Designing a minibinder for a carboxymuconolactone decarboxylase-like protein

The target is a carboxymuconolactone decarboxylase-like domain-containing protein, possibly just one domain of it. Its binding site is mostly helical and rich in lysine and arginine, with hydrophobic side chains scattered between them.

Target sequence: MEQHKDPIQEEKKINKALVKFRKKSGAFAKKFLDAWREANNARYLTAKERELITLAVVLNKLCIPCIFKHVKLALKSGATPEEIIEATNLACALGGGIVYEYTAYVVEALELYSGED

The starting design is a helical minibinder of 92 residues: SRLLRELRRMSIRELMRYLDQAQDALYDISLEQDSVEAYELEQDASVFYNRLRDIDEAGDADAFEALIYSQYFEQFAVDLQAVLEAYRRAQQ

A model of the two together, with the target as the first chain:
Amino acid sequence: MEQHKDPIQEEKKINKALVKFRKKSGAFAKKFLDAWREANNARYLTAKERELITLAVVLNKLCIPCIFKHVKLALKSGATPEEIIEATNLACALGGGIVYEYTAYVVEALELYSGED
Amino acid sequence: SRLLRELRRMSIRELMRYLDQAQDALYDISLEQDSVEAYELEQDASVFYNRLRDIDEAGDADAFEALIYSQYFEQFAVDLQAVLEAYRRAQQ
């Protein structure tokens, strides 16, 4: 029968492959990470604001593993579930019905990663 | 965890310095040990670093305390200790 995709196990499978990409890509992967770190080292936006923006972007990219990752990171940045839902609403308003279907993954991620903060 | 207690005794700027260095170390560990855990912890360290930077700029001591005593930070420290211990064993 089919395989059920556990979101945590799927994320780990992808991350394992991404570690391999870092090794195969060498210097490019390191420079890409450095650029990502610099983009996230912003002075005018807070860590929370940046993670919420990133979540809205990955929702519109329809990237399931990215949605799970960035809900988790948004929570760790201090975003509340309510703030995460509001960012999701904005992504849907701009992205339309297919993005709306992907909001199910935001809800699932919130249930999975609900945090102390 | 022993590491958690050490991290909680650091000043905010000491902890930021530690997390900045930890990101680089975790990148190297992820490659050397094929470690998904190190890869994921690198991302967590980045988020906590940036959150601490916001807190430091605001001078918000209550937010600093809330962060280092949160369950998210506690789990991060426990997982980081496990990755670092595993790495050291592999180097012996």

All structures and binding changes here come from computation, and none is measured. Each candidate makes one or more swaps in the parent sequence, the best binder so far.

What happens with V36A, which trims a valine on binder helix 3 that rests against target K12, N15 and K16?

Result: The modelled interaction gets stronger, and V36A enters the parent sequence. Alanine keeps target N15 and K16, while binder E40 trades its bonds to target K12 and N15 for a salt bridge with K72. A smaller side chain may let the helix settle differently.

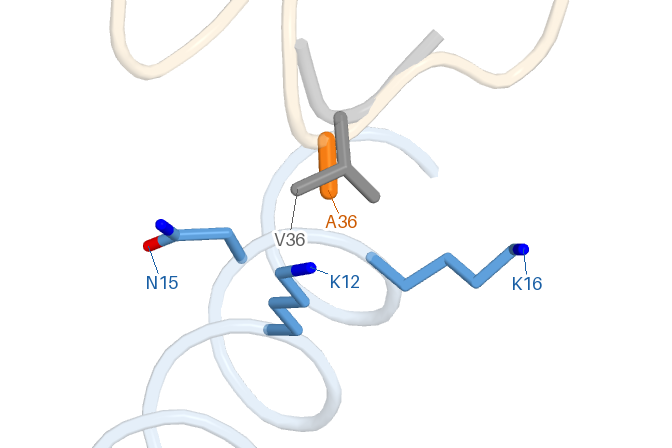
V36A near target K12, N15 and K16, with the old side chain gray, the new one orange and target residues blue. Here and below, any dashes link polar atoms that lie close in one sampled model; only those that persist from model to model count as bonds in the text.

How does F48P fare, replacing a helix 3 phenylalanine that lies against target K76?

Result: A large predicted loss. Proline makes no lasting contact, and binder E42 loses its salt bridge to target R37, though new polar contacts form elsewhere. Lacking a backbone NH, proline probably disturbs this central helix.

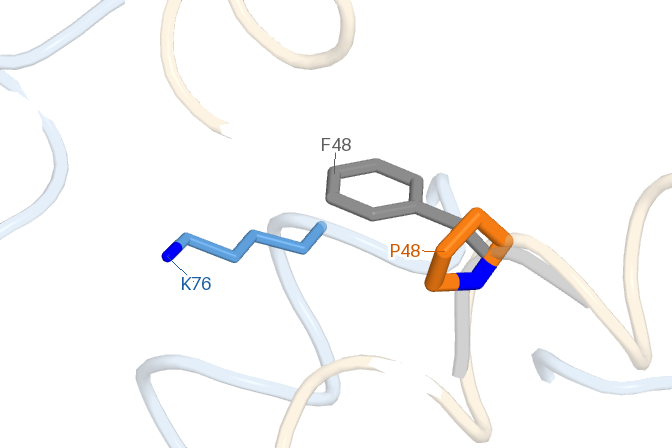
F48P beside target K76.

Does Q23L matter, given that this helix 2 glutamine hydrogen-bonds to target R37?

Result: It is predicted to be neutral and is not kept. Leucine only grazes R37, so those hydrogen bonds seem dispensable.

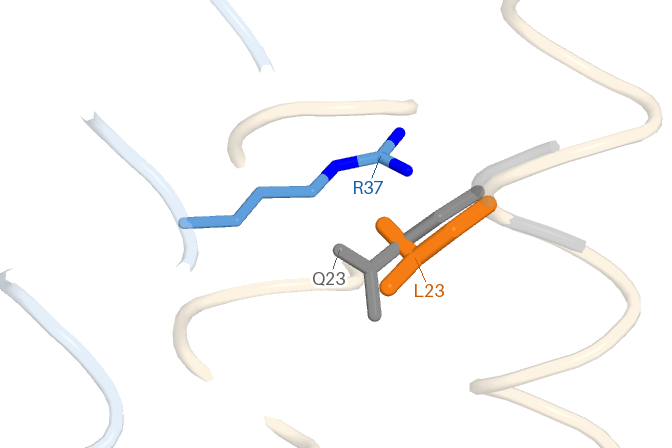
Q23L beside target R37.

What about R53I, where the helix 3 arginine hydrogen-bonds to target N41 but sits near positively charged target R50?

Result: It scores level with the parent sequence, which stays. Isoleucine has no stable partner; losing a bond and relieving repulsion may cancel out.

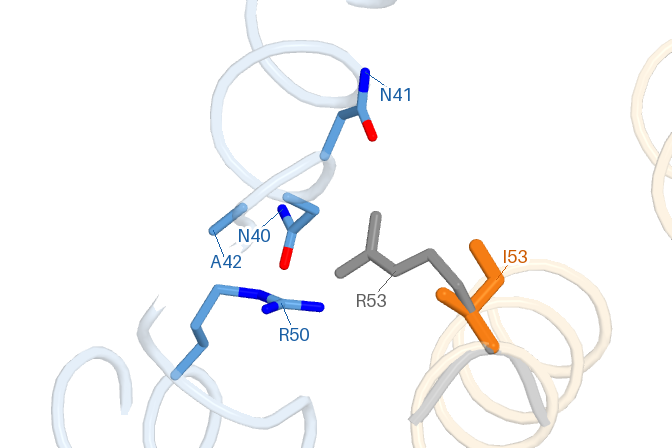
R53I with target N40, N41, A42 and R50.

What does D24E do, lengthening a helix 2 acid that pairs with target R37?

Result: The prediction hardly moves, and the swap is dropped. Glutamate bridges to both target K30 and R37, but the extra pairing may be offset by greater flexibility.

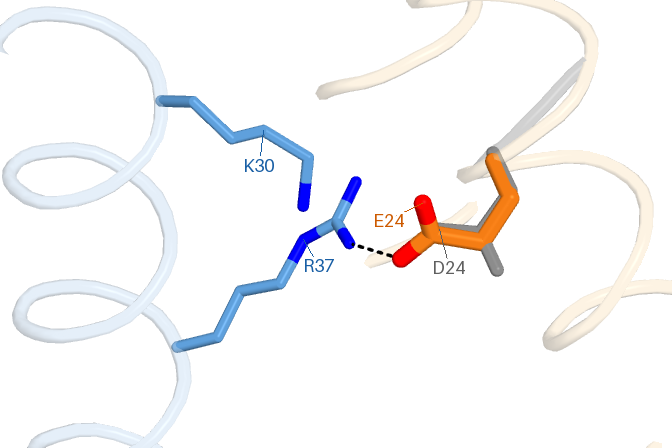
D24E with target K30 and R37.

Binder S11, in a loop, and A90, on helix 5, have no steady target partner, while N50 on helix 3 brushes target N40, A47 and R50. What follows from S11T+N50H+A90S?

Result: No appreciable predicted change, so none is kept. Histidine rests against target N40 and hydrogen-bonds to its backbone, apparently adding little in this company.

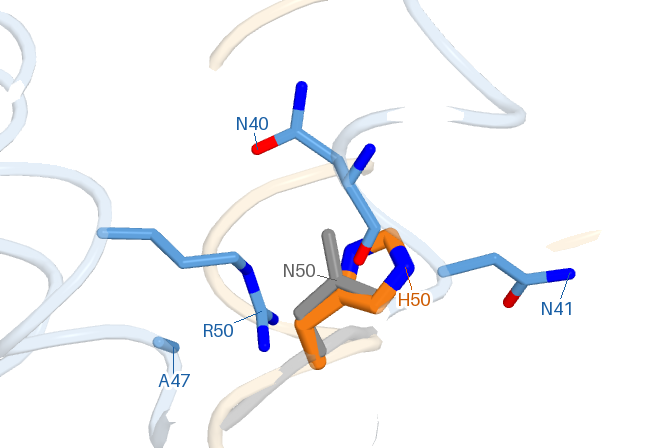
N50H with target N40, N41, A47 and R50.

On helix 2, binder L31 lies against target R22 and K23, while binder A36 meets target N15 and K16. How does L31A+A36Y compare?

Result: It scores below the parent sequence. Alanine scarcely reaches its partners, tyrosine adds target K12, and the salt bridges from binder D34 to target K23 and binder E42 to target R37 disappear. Lost packing, added bulk or both could be responsible.

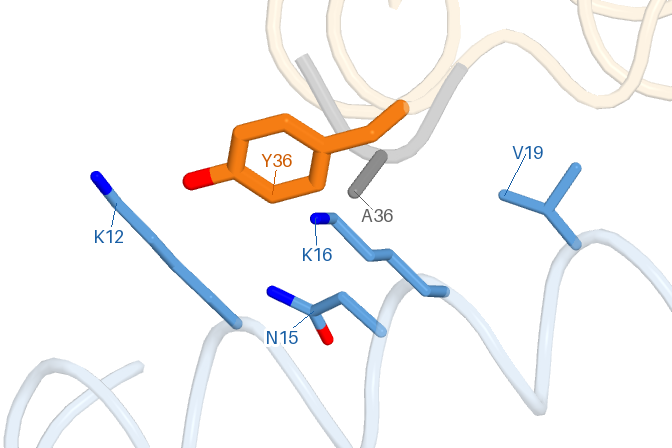
A36Y with target K12, N15, K16 and V19.

Binder Y27 on helix 2 covers target R22, K30 and L33, and binder V47 on helix 3 meets target L73, K76 and S77. What comes of Y27F+V47M?

Result: The modelled interaction gets much weaker. Both keep their partners and methionine also reaches target E51, but binder F48 leaves target K76. Methionine may crowd this patch, though the missing tyrosine hydroxyl could matter too.

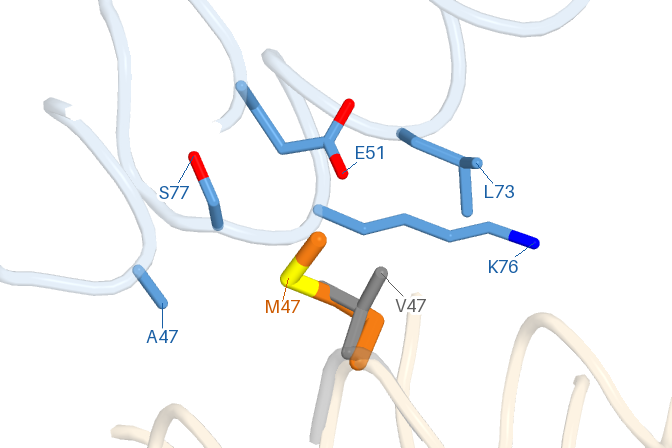
V47M with target A47, E51, L73, K76 and S77.

Binder S30 on helix 2 hydrogen-bonds to target R22, binder loop residue D34 pairs with target K23, and binder Y72 on helix 5 touches target L75 and K76. Where does S30N+D34E+Y72I land?

Result: A predicted loss. Asparagine and glutamate preserve those bonds and add contact with target V19, but isoleucine loses target L75. Removing the aromatic ring is one possible cause, not tested alone.

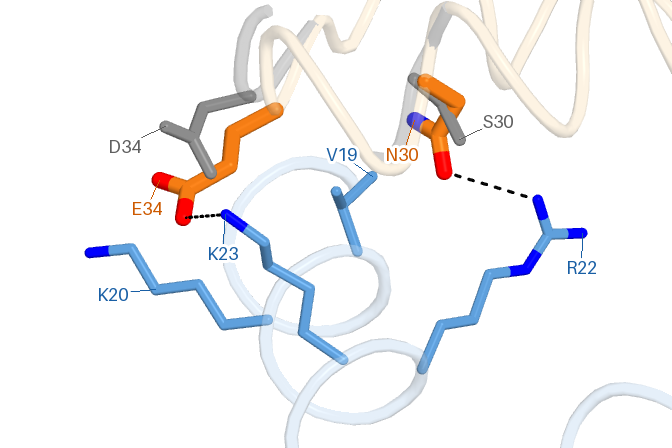
S30N and D34E with target V19, K20, R22 and K23.

What if Y27Q+L31M+R53T changes both binder residues lying on target R22, along with the arginine bonded to target N41?

Result: The combination is predicted to be deleterious. Glutamine loses target L33 and only skims R22 and K30, methionine keeps its packing and adds a backbone hydrogen bond to target K23, and threonine disengages. Since R53I is neutral, the lost tyrosine ring seems a likelier cause than the lost arginine.

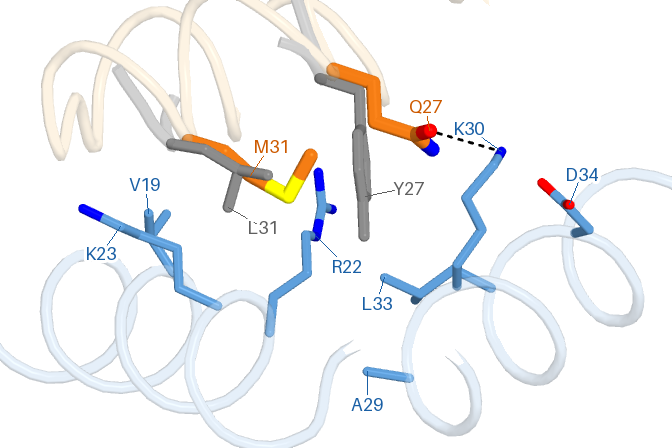
Y27Q and L31M with target residues including R22, K23, K30 and L33.

Binder E40 on helix 3 pairs with target K72 but lies near target E11, another acid. How does D34W+E40Y+R53H do, also replacing the partners of target K23 and N41?

Result: It scores far below the parent sequence. The binder cannot be placed reliably, so there are no new contacts to read. Removing two acids facing a basic surface is a plausible reason.

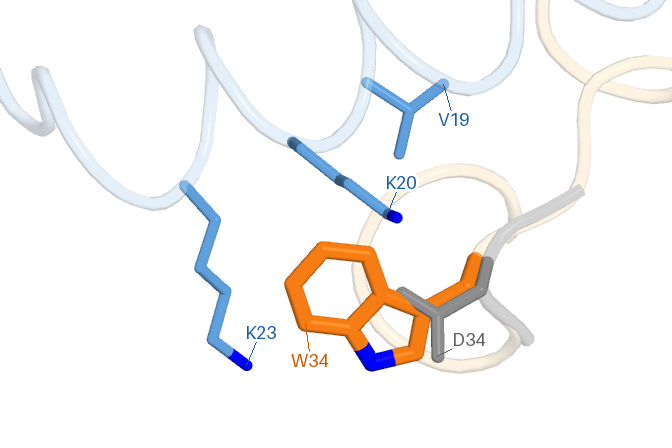
D34W with target V19, K20 and K23.

Binder R51 on helix 3 hydrogen-bonds to the backbone of target K76 and touches S77. What about D24E+E40Q+R51K, which also alters the acids paired with target R37 and K72?

Result: The predicted loss is large, and the binding arrangement becomes uncertain. D24E alone is neutral, so suspicion falls on E40Q, R51K or the combination. Similar side chains need not be interchangeable.

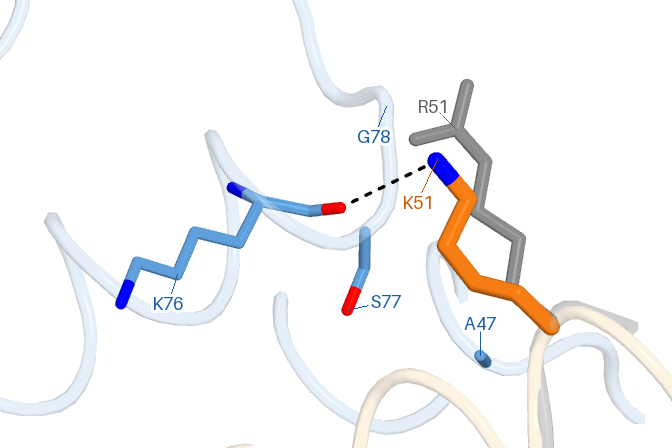
R51K with target A47, K76, S77 and G78.

Binder E37 on helix 3 has no regular partner, whereas binder L31 touches target R22 and K23, and binder F48 touches target K76. What does L31M+E37D+F48K bring?

Result: The modelled interaction gets weaker. Methionine holds the same partners and aspartate bridges to target K12, but lysine hardly meets K76. Replacing a ring with a positive charge beside that target lysine may outweigh the new bridge.

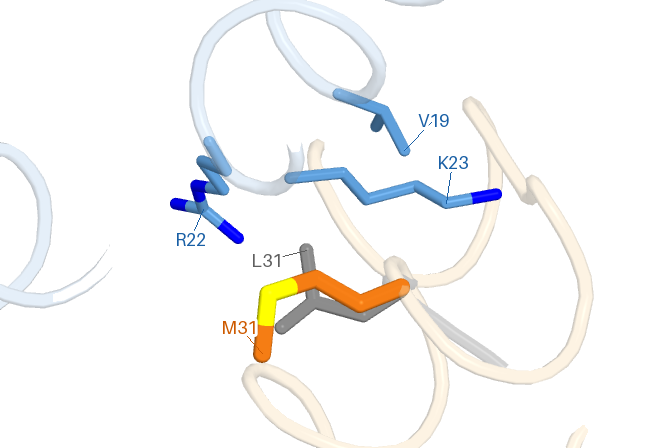
L31M with target V19, R22 and K23.

Does S11T alone, at a binder loop position without steady target contact, change anything?

Result: It is predicted to be neutral and is set aside. Threonine likewise stays clear of the target, which probably explains it.

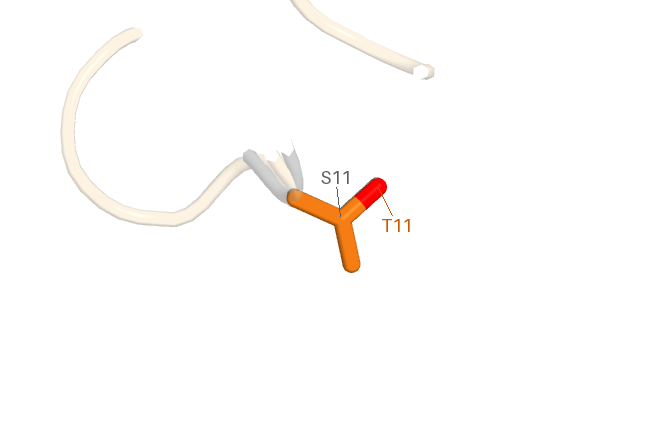
S11T, with no target residue near enough to draw.

And what of Y27F alone, removing the hydroxyl from the ring over target R22, K30 and L33?

Result: A predicted loss. The ring keeps its partners and binder D24 gains a bridge to target K30, but binder E42 loses target R37. The hydroxyl may help organize this polar network. Y27F+V47M falls further, suggesting that methionine adds its own cost there.

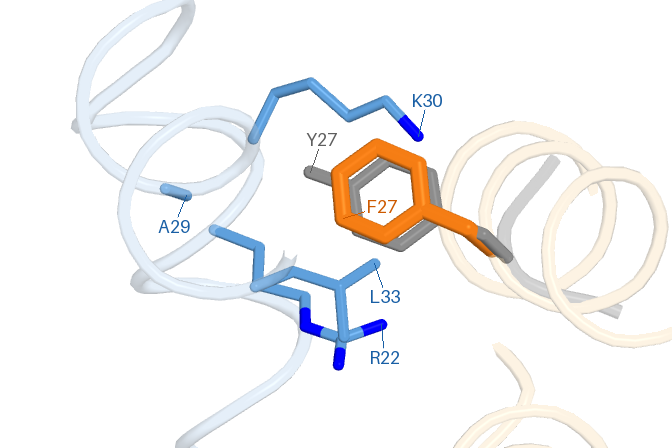
Y27F with target R22, A29, K30 and L33.

Binder E42 on helix 3 bridges target R22 and R37 and touches L33. How does Y27F+E42D+F48A fare, also changing the rings on target K30 and K76?

Result: It is predicted to be strongly deleterious, with no trustworthy placement of the binder. Beyond the cost of Y27F, aspartate may be too short to span both arginines, and alanine too small to reach K76.

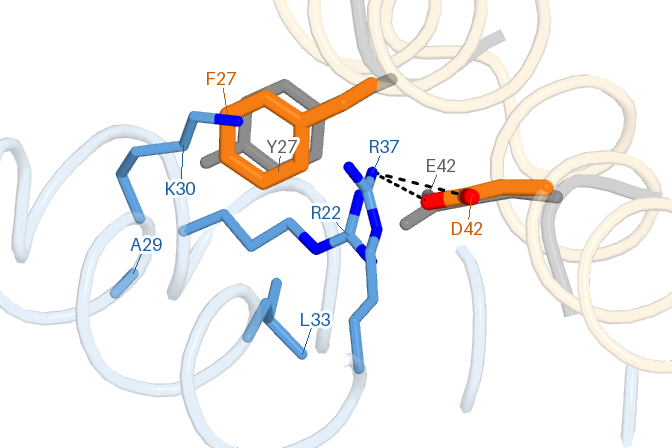
Y27F and E42D with target R22, A29, K30, L33 and R37.

On helix 3, binder Q43 lightly contacts target K69 and L73, as binder N50 does target N40, A47 and R50. What happens with Q43D+N50H?

Result: A predicted gain, and both swaps join the parent sequence. Aspartate settles against target K69 and L73 and forms a salt bridge with K69. Histidine meets target N40 and N41, bonding to the N40 backbone. The earlier neutral candidate containing N50H points toward the new acid, although the two may cooperate.

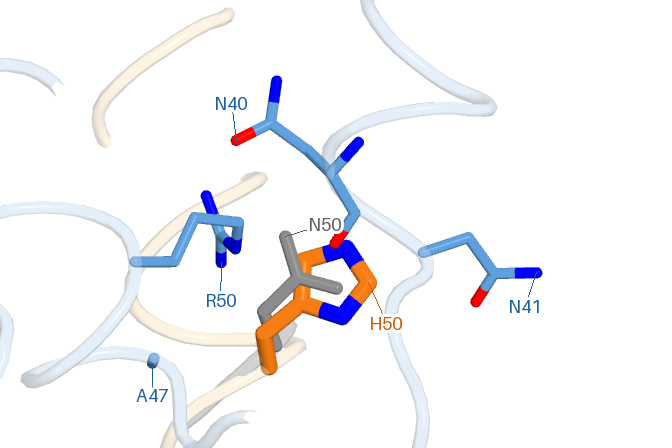
N50H among target N40, N41, A47 and R50.

Binder D54 on helix 3 touches target T46 and hydrogen-bonds to the A47 backbone. What about D34N+F48L+D54A, which also replaces partners of target K23 and K76?

Result: This candidate scores below the parent sequence. Asparagine gives up the salt bridge, leucine and alanine make no lasting contact, and binder V47 slips off target L73. Any of these losses could contribute.

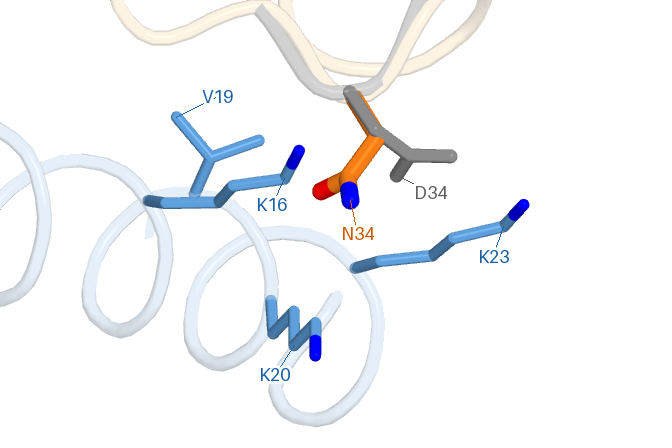
D34N with target K16, V19, K20 and K23.

Binder D43 meets target K69 and L73, and binder S46 on the same helix has no steady partner. Binder Y72 touches target L75 and K76 and bonds to the Y113 backbone. Where does D43E+S46E+Y72F land?

Result: It scores above the parent sequence, and all three swaps are kept. Binder E43 retains the bridge to target K69, binder E46 hydrogen-bonds to target W36 and N40, and phenylalanine keeps the packing without the backbone bond. The new E46 bonds may explain the gain, but no swap is isolated.

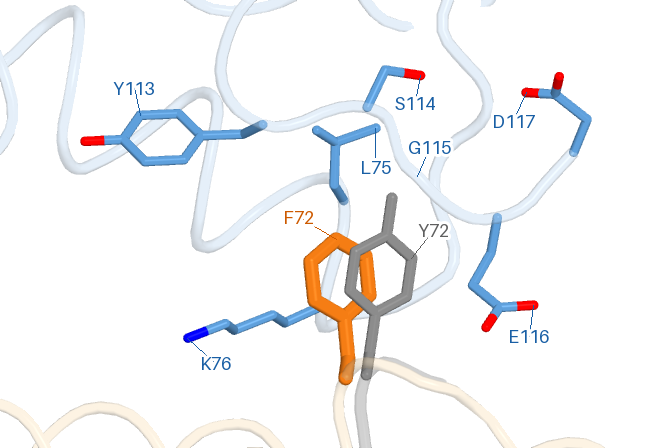
Y72F with target residues including L75, K76, Y113 and E116.

That candidate is the best overall, with a confidently modelled interface and a large predicted gain over the start. It carries V36A+Q43E+S46E+N50H+Y72F.

Final sequence: SRLLRELRRMSIRELMRYLDQAQDALYDISLEQDSAEAYELEEDAEVFYHRLRDIDEAGDADAFEALIYSQFFEQFAVDLQAVLEAYRRAQQ

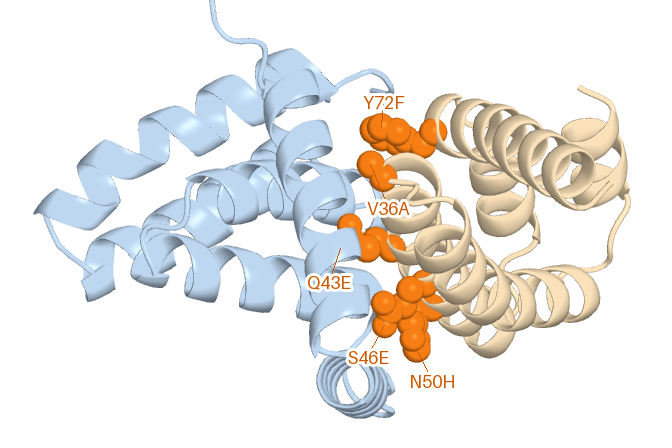
The final complex, with the target pale blue, the binder pale orange and side chains that differ from the start as orange spheres.

So what does this target want? The predictions favor acids along binder helices 2 and 3 and the loop between them, facing the target's positive charges. Naming the binder residue first, D24 pairs with R37, D34 with K23, E40 with K72, E42 with R22 and R37, E43 with K69, and D44 with K76. Binder E46, R51 and D54 add hydrogen bonds. Histidine suits position 50, though its contacts do not persist in the final model.

For packing, the predictions favor a binder with small alanine at 36 and tyrosine at 27, each supported by a single swap. Less directly, they favor leucine at 31, valine at 47, phenylalanine at 48 and an aromatic ring at 72. Binder Y39, never varied, covers target N15, L18, V19 and R22. Binder positions 11, 23 and 53 tolerate the single swaps tried. The predictions argue against proline at 48 and against removing the Y27 hydroxyl. Combined swaps also caution against bulk at 36 or 47, a positive charge at 48, shortening E42, and stripping the acids at 34 and 40.